Client: My target is a DUF1488 domain-containing protein from Variovorax: MFSEAIHCRDTETVRFAIYPDGFDGPRIIARISDDALHQIFAAPRDDASLAAACQAHFSRIEAKALERHHAAPQTAVLLDTVDFCTEAVAEMSVA

My starting antibody Fv is: VH: EVQLVQSGAEVKKPGASVKVSCKASGYTFTSHAIHWVRQAPGQGLEWIGGILPSTGDAYYRRKFQGRVTMTADTSTSTVYMELSSLRSEDTAVYYCARVGPSRLLFYGPFDYWGQGTLVTVSS VL: DVQVTQSPSSLSASVGDRVTITCRSSQSLLDNDGDNDLSWYLHKPGKAPQLLIYDASNRASGVPDRFSGSGSGTDFTLTISSLQPEDFATYYCLQEYIPPRTFGQGTKVEIK

Folding the sequences together gives this model.
Amino acid sequence: MFSEAIHCRDTETVRFAIYPDGFDGPRIIARISDDALHQIFAAPRDDASLAAACQAHFSRIEAKALERHHAAPQTAVLLDTVDFCTEAVAEMSVA
Amino acid sequence: EVQLVQSGAEVKKPGASVKVSCKASGYTFTSHAIHWVRQAPGQGLEWIGGILPSTGDAYYRRKFQGRVTMTADTSTSTVYMELSSLRSEDTAVYYCARVGPSRLLFYGPFDYWGQGTLVTVSS
Amino acid sequence: DVQVTQSPSSLSASVGDRVTITCRSSQSLLDNDGDNDLSWYLHKPGKAPQLLIYDASNRASGVPDRFSGSGSGTDFTLTISSLQPEDFATYYCLQEYIPPRTFGQGTKVEIK
Repeated sequence: MFSEAIHCRDTETVRFAIYPDGFDGPRIIARISDDALHQIFAAPRDDASLAAACQAHFSRIEAKALERHHAAPQTAVLLDTVDFCTEAVAEMSVA
Repeated sequence: EVQLVQSGAEVKKPGASVKVSCKASGYTFTSHAIHWVRQAPGQGLEWIGGILPSTGDAYYRRKFQGRVTMTADTSTSTVYMELSSLRSEDTAVYYCARVGPSRLLFYGPFDYWGQGTLVTVSS
Repeated sequence: DVQVTQSPSSLSASVGDRVTITCRSSQSLLDNDGDNDLSWYLHKPGKAPQLLIYDASNRASGVPDRFSGSGSGTDFTLTISSLQPEDFATYYCLQEYIPPRTFGQGTKVEIK
């Protein structure tokens, strides 16, 4: 698993790509907020650390972006902290 | 100082295989896809396919499916393209090219290119 | 497959001339992030191709100001504002959104 994510200071997001139909199909550009990377994935807030956190956790980030895309194909994919908090709460509440 | 250095020219007979190497340096090898493009004499550029070195996943243009295999060796930062069942029309200069970092995509602009490898197929 | 057609196929020009090359795609190349996934390359015999323009309009690092790209969707243009001796080459556009990746057939710019 790997991706070189690009930090976009003007939007305070890290940009990446997903391929819902595989690499034979079109790509969809997605973003994850700096806040999500910091709060959920413990990234320091500098450009390099935010991009590295997206790379280090890419399988989970990609899975969520694909989920969002499939649910609303016409809507831009911007992941934020709320996209990851429900998973944590659900896991805890099963106990 | 990104560099892609390819193996030397090859002369092959029809029906043989050729394996061209592309050694990358000056960047994080697993952060960029590497694609292969060729140019036959008197022709334009033709995309063959690409590989994502981090996963080893490769995707090929349909006309080459079944005859081409792309692999990556992360320990040597080297990508290989093997083309089998060679025909005279496979005579071309073969280039490896790196997908630029601005988009982090399997597909994207080719910002650095290898020097090219001439493969000649003749009886 | 997406067809990408360049015009003209060749042209003759003098140093100092303004040169315009067009690239037409059979499908829109505009992605969901608002970028047009089309790039332009310069290719001289015996040399590797060189990236000039990416995302239709962005000049690659080290490329002189005389090169510019424009267009959106299906119609794209490469302009060389004042042709220099090193600019005599073949130019290719490449669509990079819809597989398979396809180059235009090329435009050869020759000395008049």

Where do they meet?

Consultant: Heavy-chain loops cover target Phe23, while CDR-L1 meets Ile29 and pairs aspartates with Arg15, Arg27 and Arg31. Antibody residues carry H: or L:, target residues have no prefix, and numbering is sequential along each chain. All structures and outcomes here are computed, not measured.

Client: L:Glu96 in CDR-L3 grazes Arg27. Does swapping it to Ile weaken or strengthen binding?

Consultant: Neither; predicted binding is steady, so the baseline stays. Ile also only grazes Arg27, which may explain the indifference.

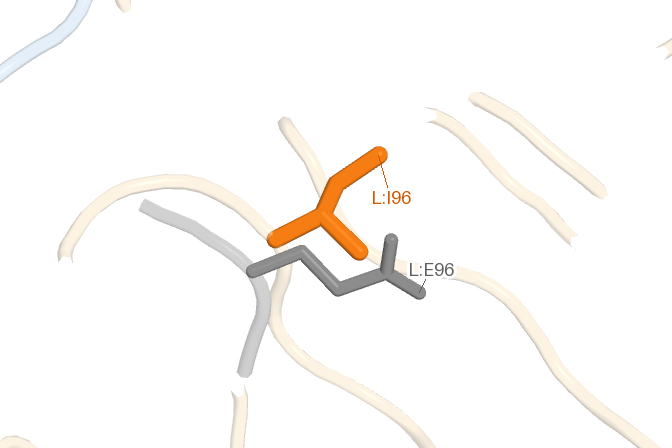
L:Glu96 to Ile, old side chain gray and new orange; target residues, blue in close-ups, are too distant to appear. In every panel, a dashed line is a polar contact in that particular model; only those that persist from model to model count as bonds in the text.

Client: H:Ser31 in CDR-H1 has no stable target contact. Is binding better after a swap to Asn, or not?

Consultant: Not better; the prediction is unchanged, and Ser stays. Asn finds no lasting partner either. Elsewhere, H:Leu104 gains Ala17 and L:Asp33 loses its Arg15 salt bridge.

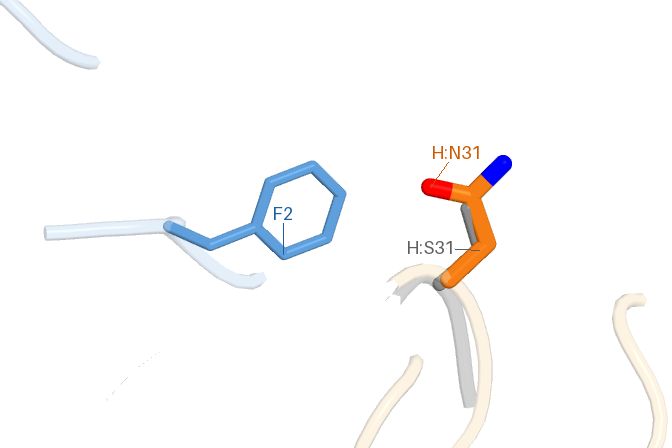
H:Ser31 to Asn near Phe2, with the old binder overlaid on the new pose.

Client: L:Asp33 in CDR-L1 forms salt bridges with Arg15 and Arg31 and touches Ile29. Does swapping it to Arg reduce affinity?

Consultant: Yes, predicted affinity decreases. No reliable pose emerges, plausibly because a positive charge now faces two arginines.

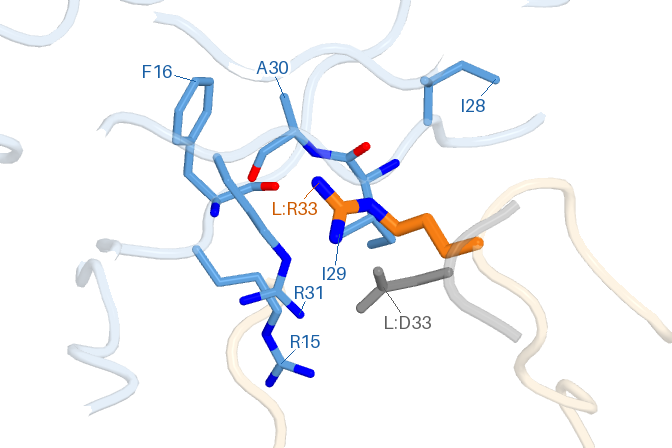
L:Asp33 to Arg, overlaid on the earlier pose near Arg15, Ile29 and Arg31.

Client: L:Pro99 in CDR-L3 rests against Asp24. Does a swap to Asn weaken or strengthen binding?

Consultant: It strengthens predicted binding and becomes the baseline. Asn lies against Phe23 and hydrogen-bonds to its backbone, while H:Leu104 gains Phe16, Ala17 and Ile29. These gains apparently outweigh three lost CDR-L1 salt bridges.

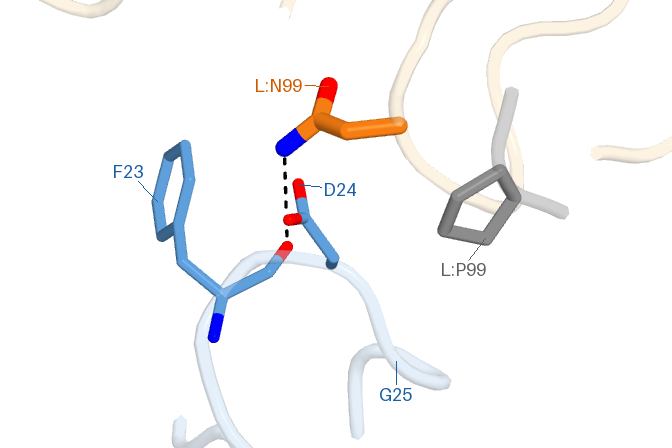
L:Pro99 to Asn beside Phe23, Asp24 and Gly25.

Client: H:Arg103 in CDR-H3 leans on Arg15 and bonds to it through its own backbone, but sits near the like-charged Arg27. Is binding better after H:Arg103 to Ser?

Consultant: No, it's predicted to be worse. Ser holds no stable contact, so losing Arg15 probably costs more than easing repulsion saves.

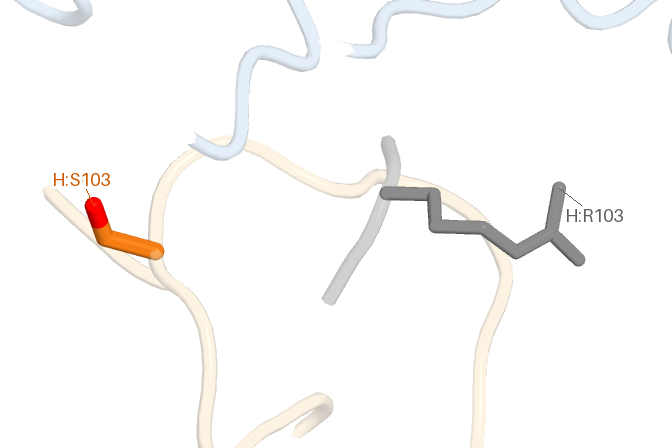
H:Arg103 to Ser, with the old binder overlaid on the new pose and no target residue within range.

Client: H:Asp57 in CDR-H2 touches Phe2. Does swapping it to Ser reduce affinity?

Consultant: No, modelled affinity seems steady, and the baseline stands. Ser also touches Phe2, suggesting that this contact needs no charge.

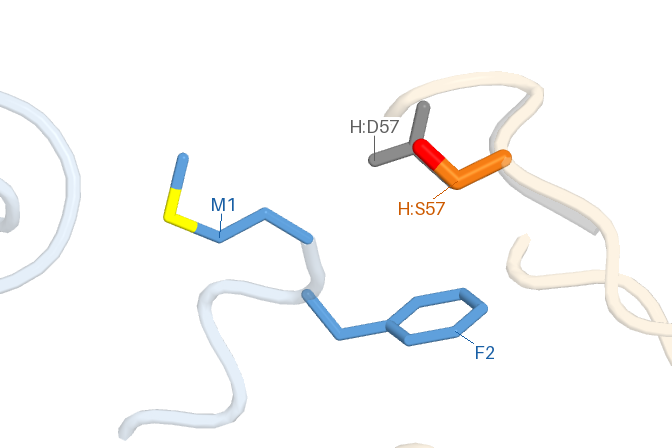
H:Asp57 to Ser beside Met1 and Phe2.

Client: L:Asn32 in CDR-L1 nestles against Ile28 and Ile29, hydrogen-bonding to the latter's backbone. Does a swap to Met weaken or strengthen binding?

Consultant: It sharply weakens predicted binding, leaving no trustworthy pose. Met may look suited to isoleucines, but it lacks the amide that likely anchors this loop.

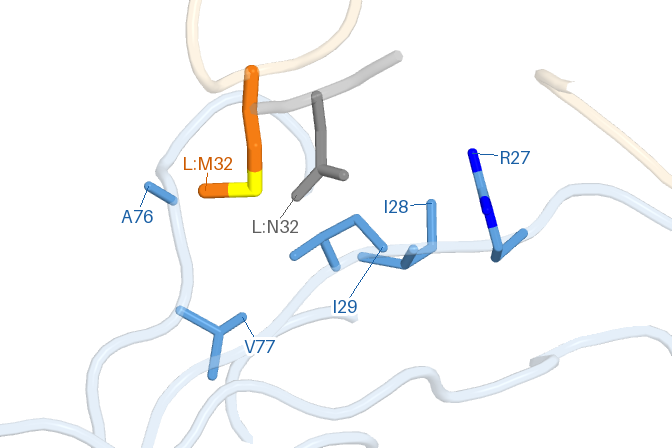
L:Asn32 to Met near Arg27, Ile28 and Ile29.

Client: H:Leu104 in CDR-H3 contacts Glu4, Phe16, Ala17, Arg27 and Ile29. Is binding better after a swap to Trp, or not?

Consultant: It's worse in the prediction. The pose shifts and Trp lies against Gln55 instead, probably because it is too bulky for leucine's niche.

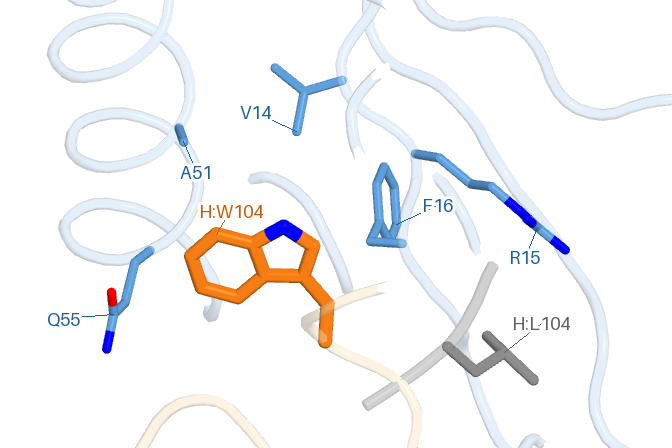
H:Leu104 to Trp near Phe16 and Gln55, with the old binder overlaid on the new pose.

Client: Its neighbour H:Leu105 touches Glu4 and Ile6. Does H:Leu105 to Pro reduce affinity?

Consultant: No, predicted affinity increases, and this step sets the new baseline. Pro keeps Glu4, while H:Leu104 trades Arg27 and Ile29 for Arg15. The contacts hardly explain the gain; proline may stiffen the loop in a useful shape.

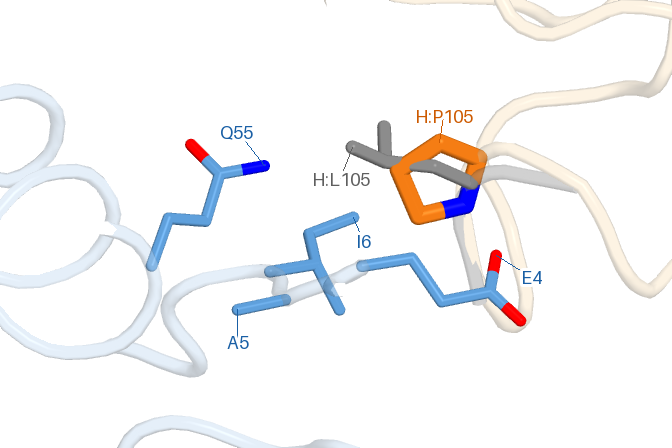
H:Leu105 to Pro beside Glu4, Ala5 and Ile6.

Client: H:Tyr107 in CDR-H3 now lies against Arg27 and Ile29. Does swapping it to Lys weaken or strengthen binding?

Consultant: It weakens modelled binding. Lys keeps both contacts but puts a positive charge beside Arg27, a likely penalty. H:Ser102 also loses its backbone bond to Arg15.

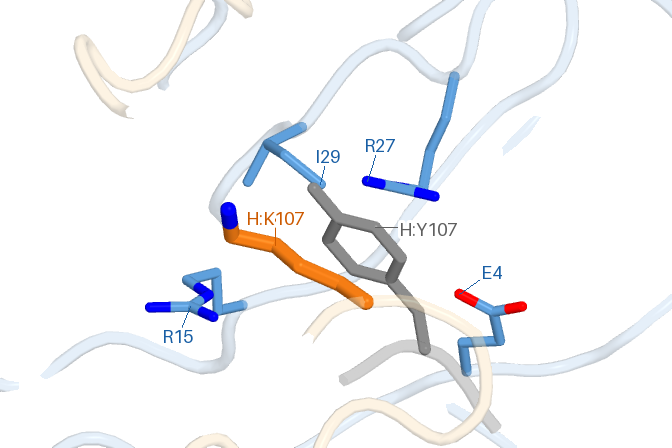
H:Tyr107 to Lys among Glu4, Arg15, Arg27 and Ile29.

Client: L:Asp31 in CDR-L1 now just brushes Ile29. Is binding better after a swap to Tyr?

Consultant: No, it's predicted to be far worse. Tyr hydrogen-bonds to Arg27, but L:Asn32 loses its whole grip on Ile28 and Ile29. The large ring seems to dislodge that neighbour.

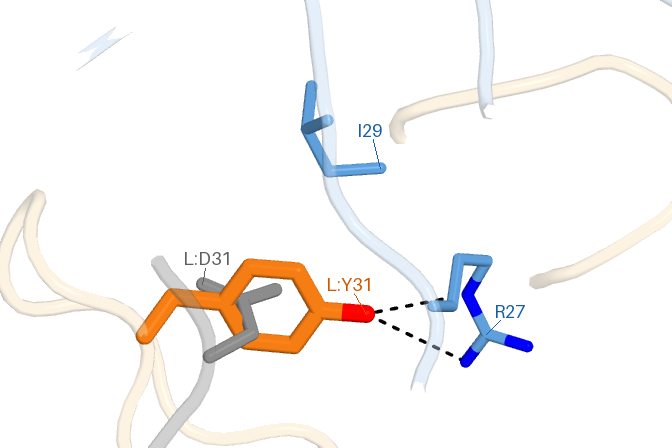
L:Asp31 to Tyr beside Arg27 and Ile29.

Client: Back to H:Tyr107, still against Arg27 and Ile29. Does swapping it to His reduce affinity?

Consultant: No, computed affinity rises, and His joins the baseline. It hydrogen-bonds to Glu4 and Arg27, packs against both and Phe23, and adds a bond from its backbone to Glu4. A compact, mostly neutral ring that donates and accepts hydrogen bonds plausibly suits these opposite charges. Elsewhere, H:Ser54 gains a bond to Gln55.

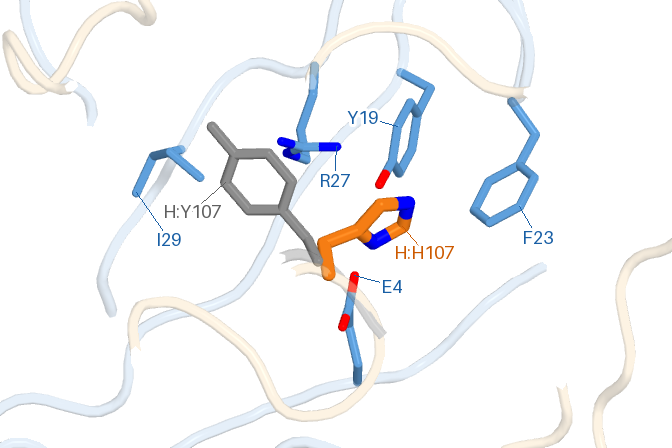
H:Tyr107 to His among Glu4, Phe23 and Arg27.

Client: L:Asp37 in CDR-L1 forms a salt bridge with Arg27. Does a swap to Trp weaken or strengthen binding?

Consultant: Neither; the prediction holds level, so Asp stays. Trp rests on Arg27 and L:Tyr97 gains a bond to that residue's backbone, perhaps offsetting the salt bridges lost here and at L:Glu96.

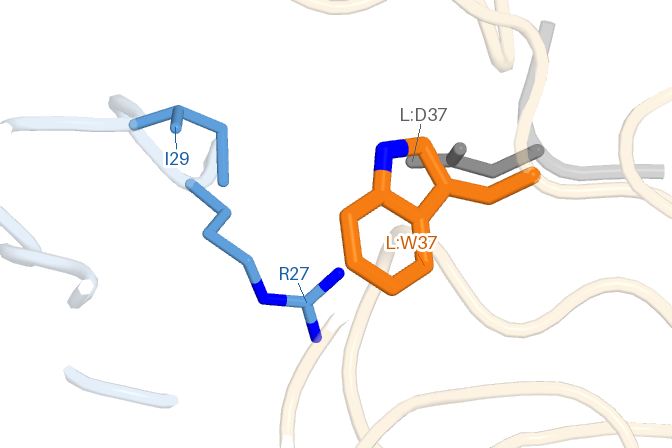
L:Asp37 to Trp beside Arg27 and Ile29.

Client: H:Pro105 now touches Glu4, Ala5 and Ile6. Is binding better after H:Pro105 to Trp, or not?

Consultant: It's expected to be much worse. The pose shifts, with Trp against Arg15, Phe16, Ala17, Arg27 and Ile29, while CDR-H2 loses contacts with Phe2, Glu4 and Gln55. Its bulk probably disrupts the fit that proline supports.

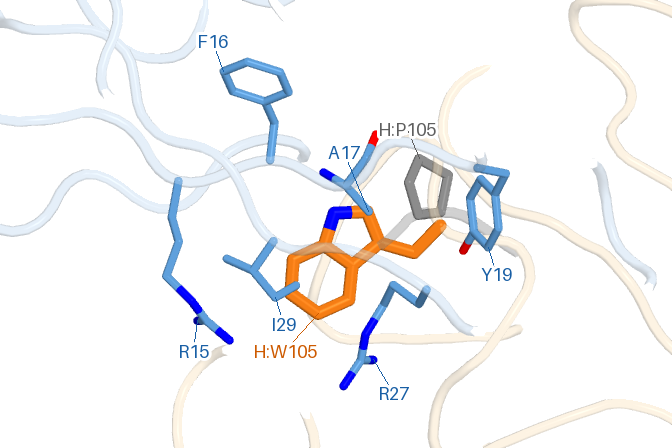
H:Pro105 to Trp near Arg15, Phe16 and Arg27, with the old binder overlaid on the new pose.

Client: H:Ser54 in CDR-H2 hydrogen-bonds to Gln55. Does swapping it to Asp reduce affinity?

Consultant: Yes, predicted affinity falls. Asp scarcely reaches Gln55, and packing on Glu4 and Ile6 loosens elsewhere. A small hydroxyl apparently fits better than a carboxylate.

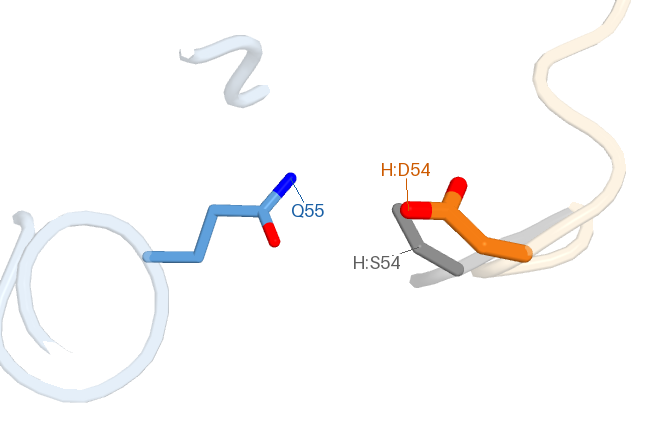
H:Ser54 to Asp beside Gln55.

Client: H:Arg103 still leans on Arg15 and bonds to it. Does a swap to Phe weaken or strengthen binding?

Consultant: It weakens computed binding. Phe only skims Ile6 and Arg15, and the backbone bond disappears. Since Ser also falls short, arginine's long, flexible side chain may help position this stretch.

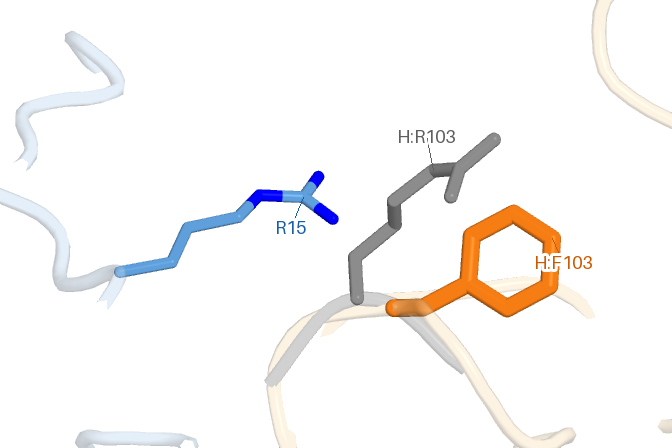
H:Arg103 to Phe beside Arg15.

Client: H:Phe106 in CDR-H3 presses against Phe2, and its backbone bonds to Glu4. Is binding better after a swap to Gly?

Consultant: No, the prediction is far worse. Gly merely grazes Glu4 and Tyr19, while H:Leu104 and H:His107 each lose a Glu4 contact. Removing the ring likely both costs aromatic packing and slackens the loop.

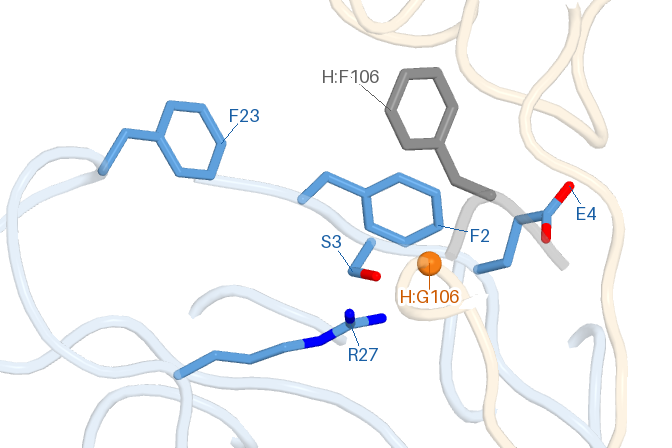
H:Phe106 to Gly near Phe2, Glu4 and Phe23.

Client: Which design comes out best?

Consultant: The one combining L:Pro99 to Asn, H:Leu105 to Pro and H:Tyr107 to His: VH: EVQLVQSGAEVKKPGASVKVSCKASGYTFTSHAIHWVRQAPGQGLEWIGGILPSTGDAYYRRKFQGRVTMTADTSTSTVYMELSSLRSEDTAVYYCARVGPSRLPFHGPFDYWGQGTLVTVSS VL: DVQVTQSPSSLSASVGDRVTITCRSSQSLLDNDGDNDLSWYLHKPGKAPQLLIYDASNRASGVPDRFSGSGSGTDFTLTISSLQPEDFATYYCLQEYINPRTFGQGTKVEIK

It is predicted to bind far better than the start, with moderate confidence in its interface.

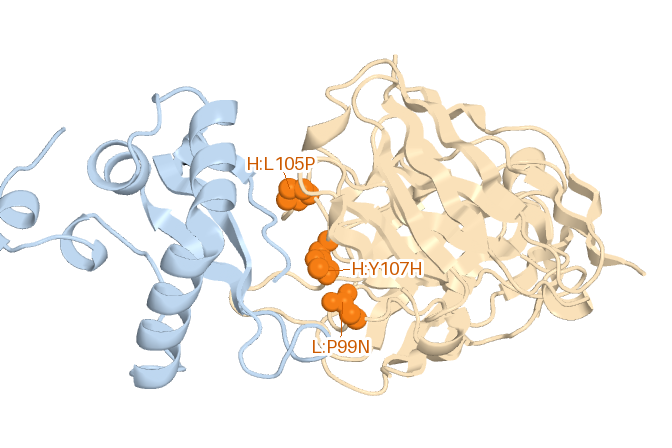
The final complex, target pale blue and binder pale orange, with changed side chains as orange spheres.

Client: What does this target want from a binder?

Consultant: The predictions favor a closely fitted CDR-H3: H:Arg103 along Arg15, medium-sized H:Leu104 against Phe16, rigid H:Pro105 by Glu4 through Ile6, aromatic H:Phe106 on Phe2, and polar H:His107 between Glu4 and Arg27. Around it, they favor small hydrogen-bonding groups, with L:Asn32 and L:Asn99 on the target's backbone and H:Ser54 at Gln55, plus acidic L:Asp33 facing Arg31.

They disfavor new positive charges near the target's arginines, bulky rings at H:104, H:105 or L:31, and removing the L:Asn32 amide or H:Phe106 ring. H:31, H:57, L:37 and L:96 look more forgiving, though each is judged on a single swap.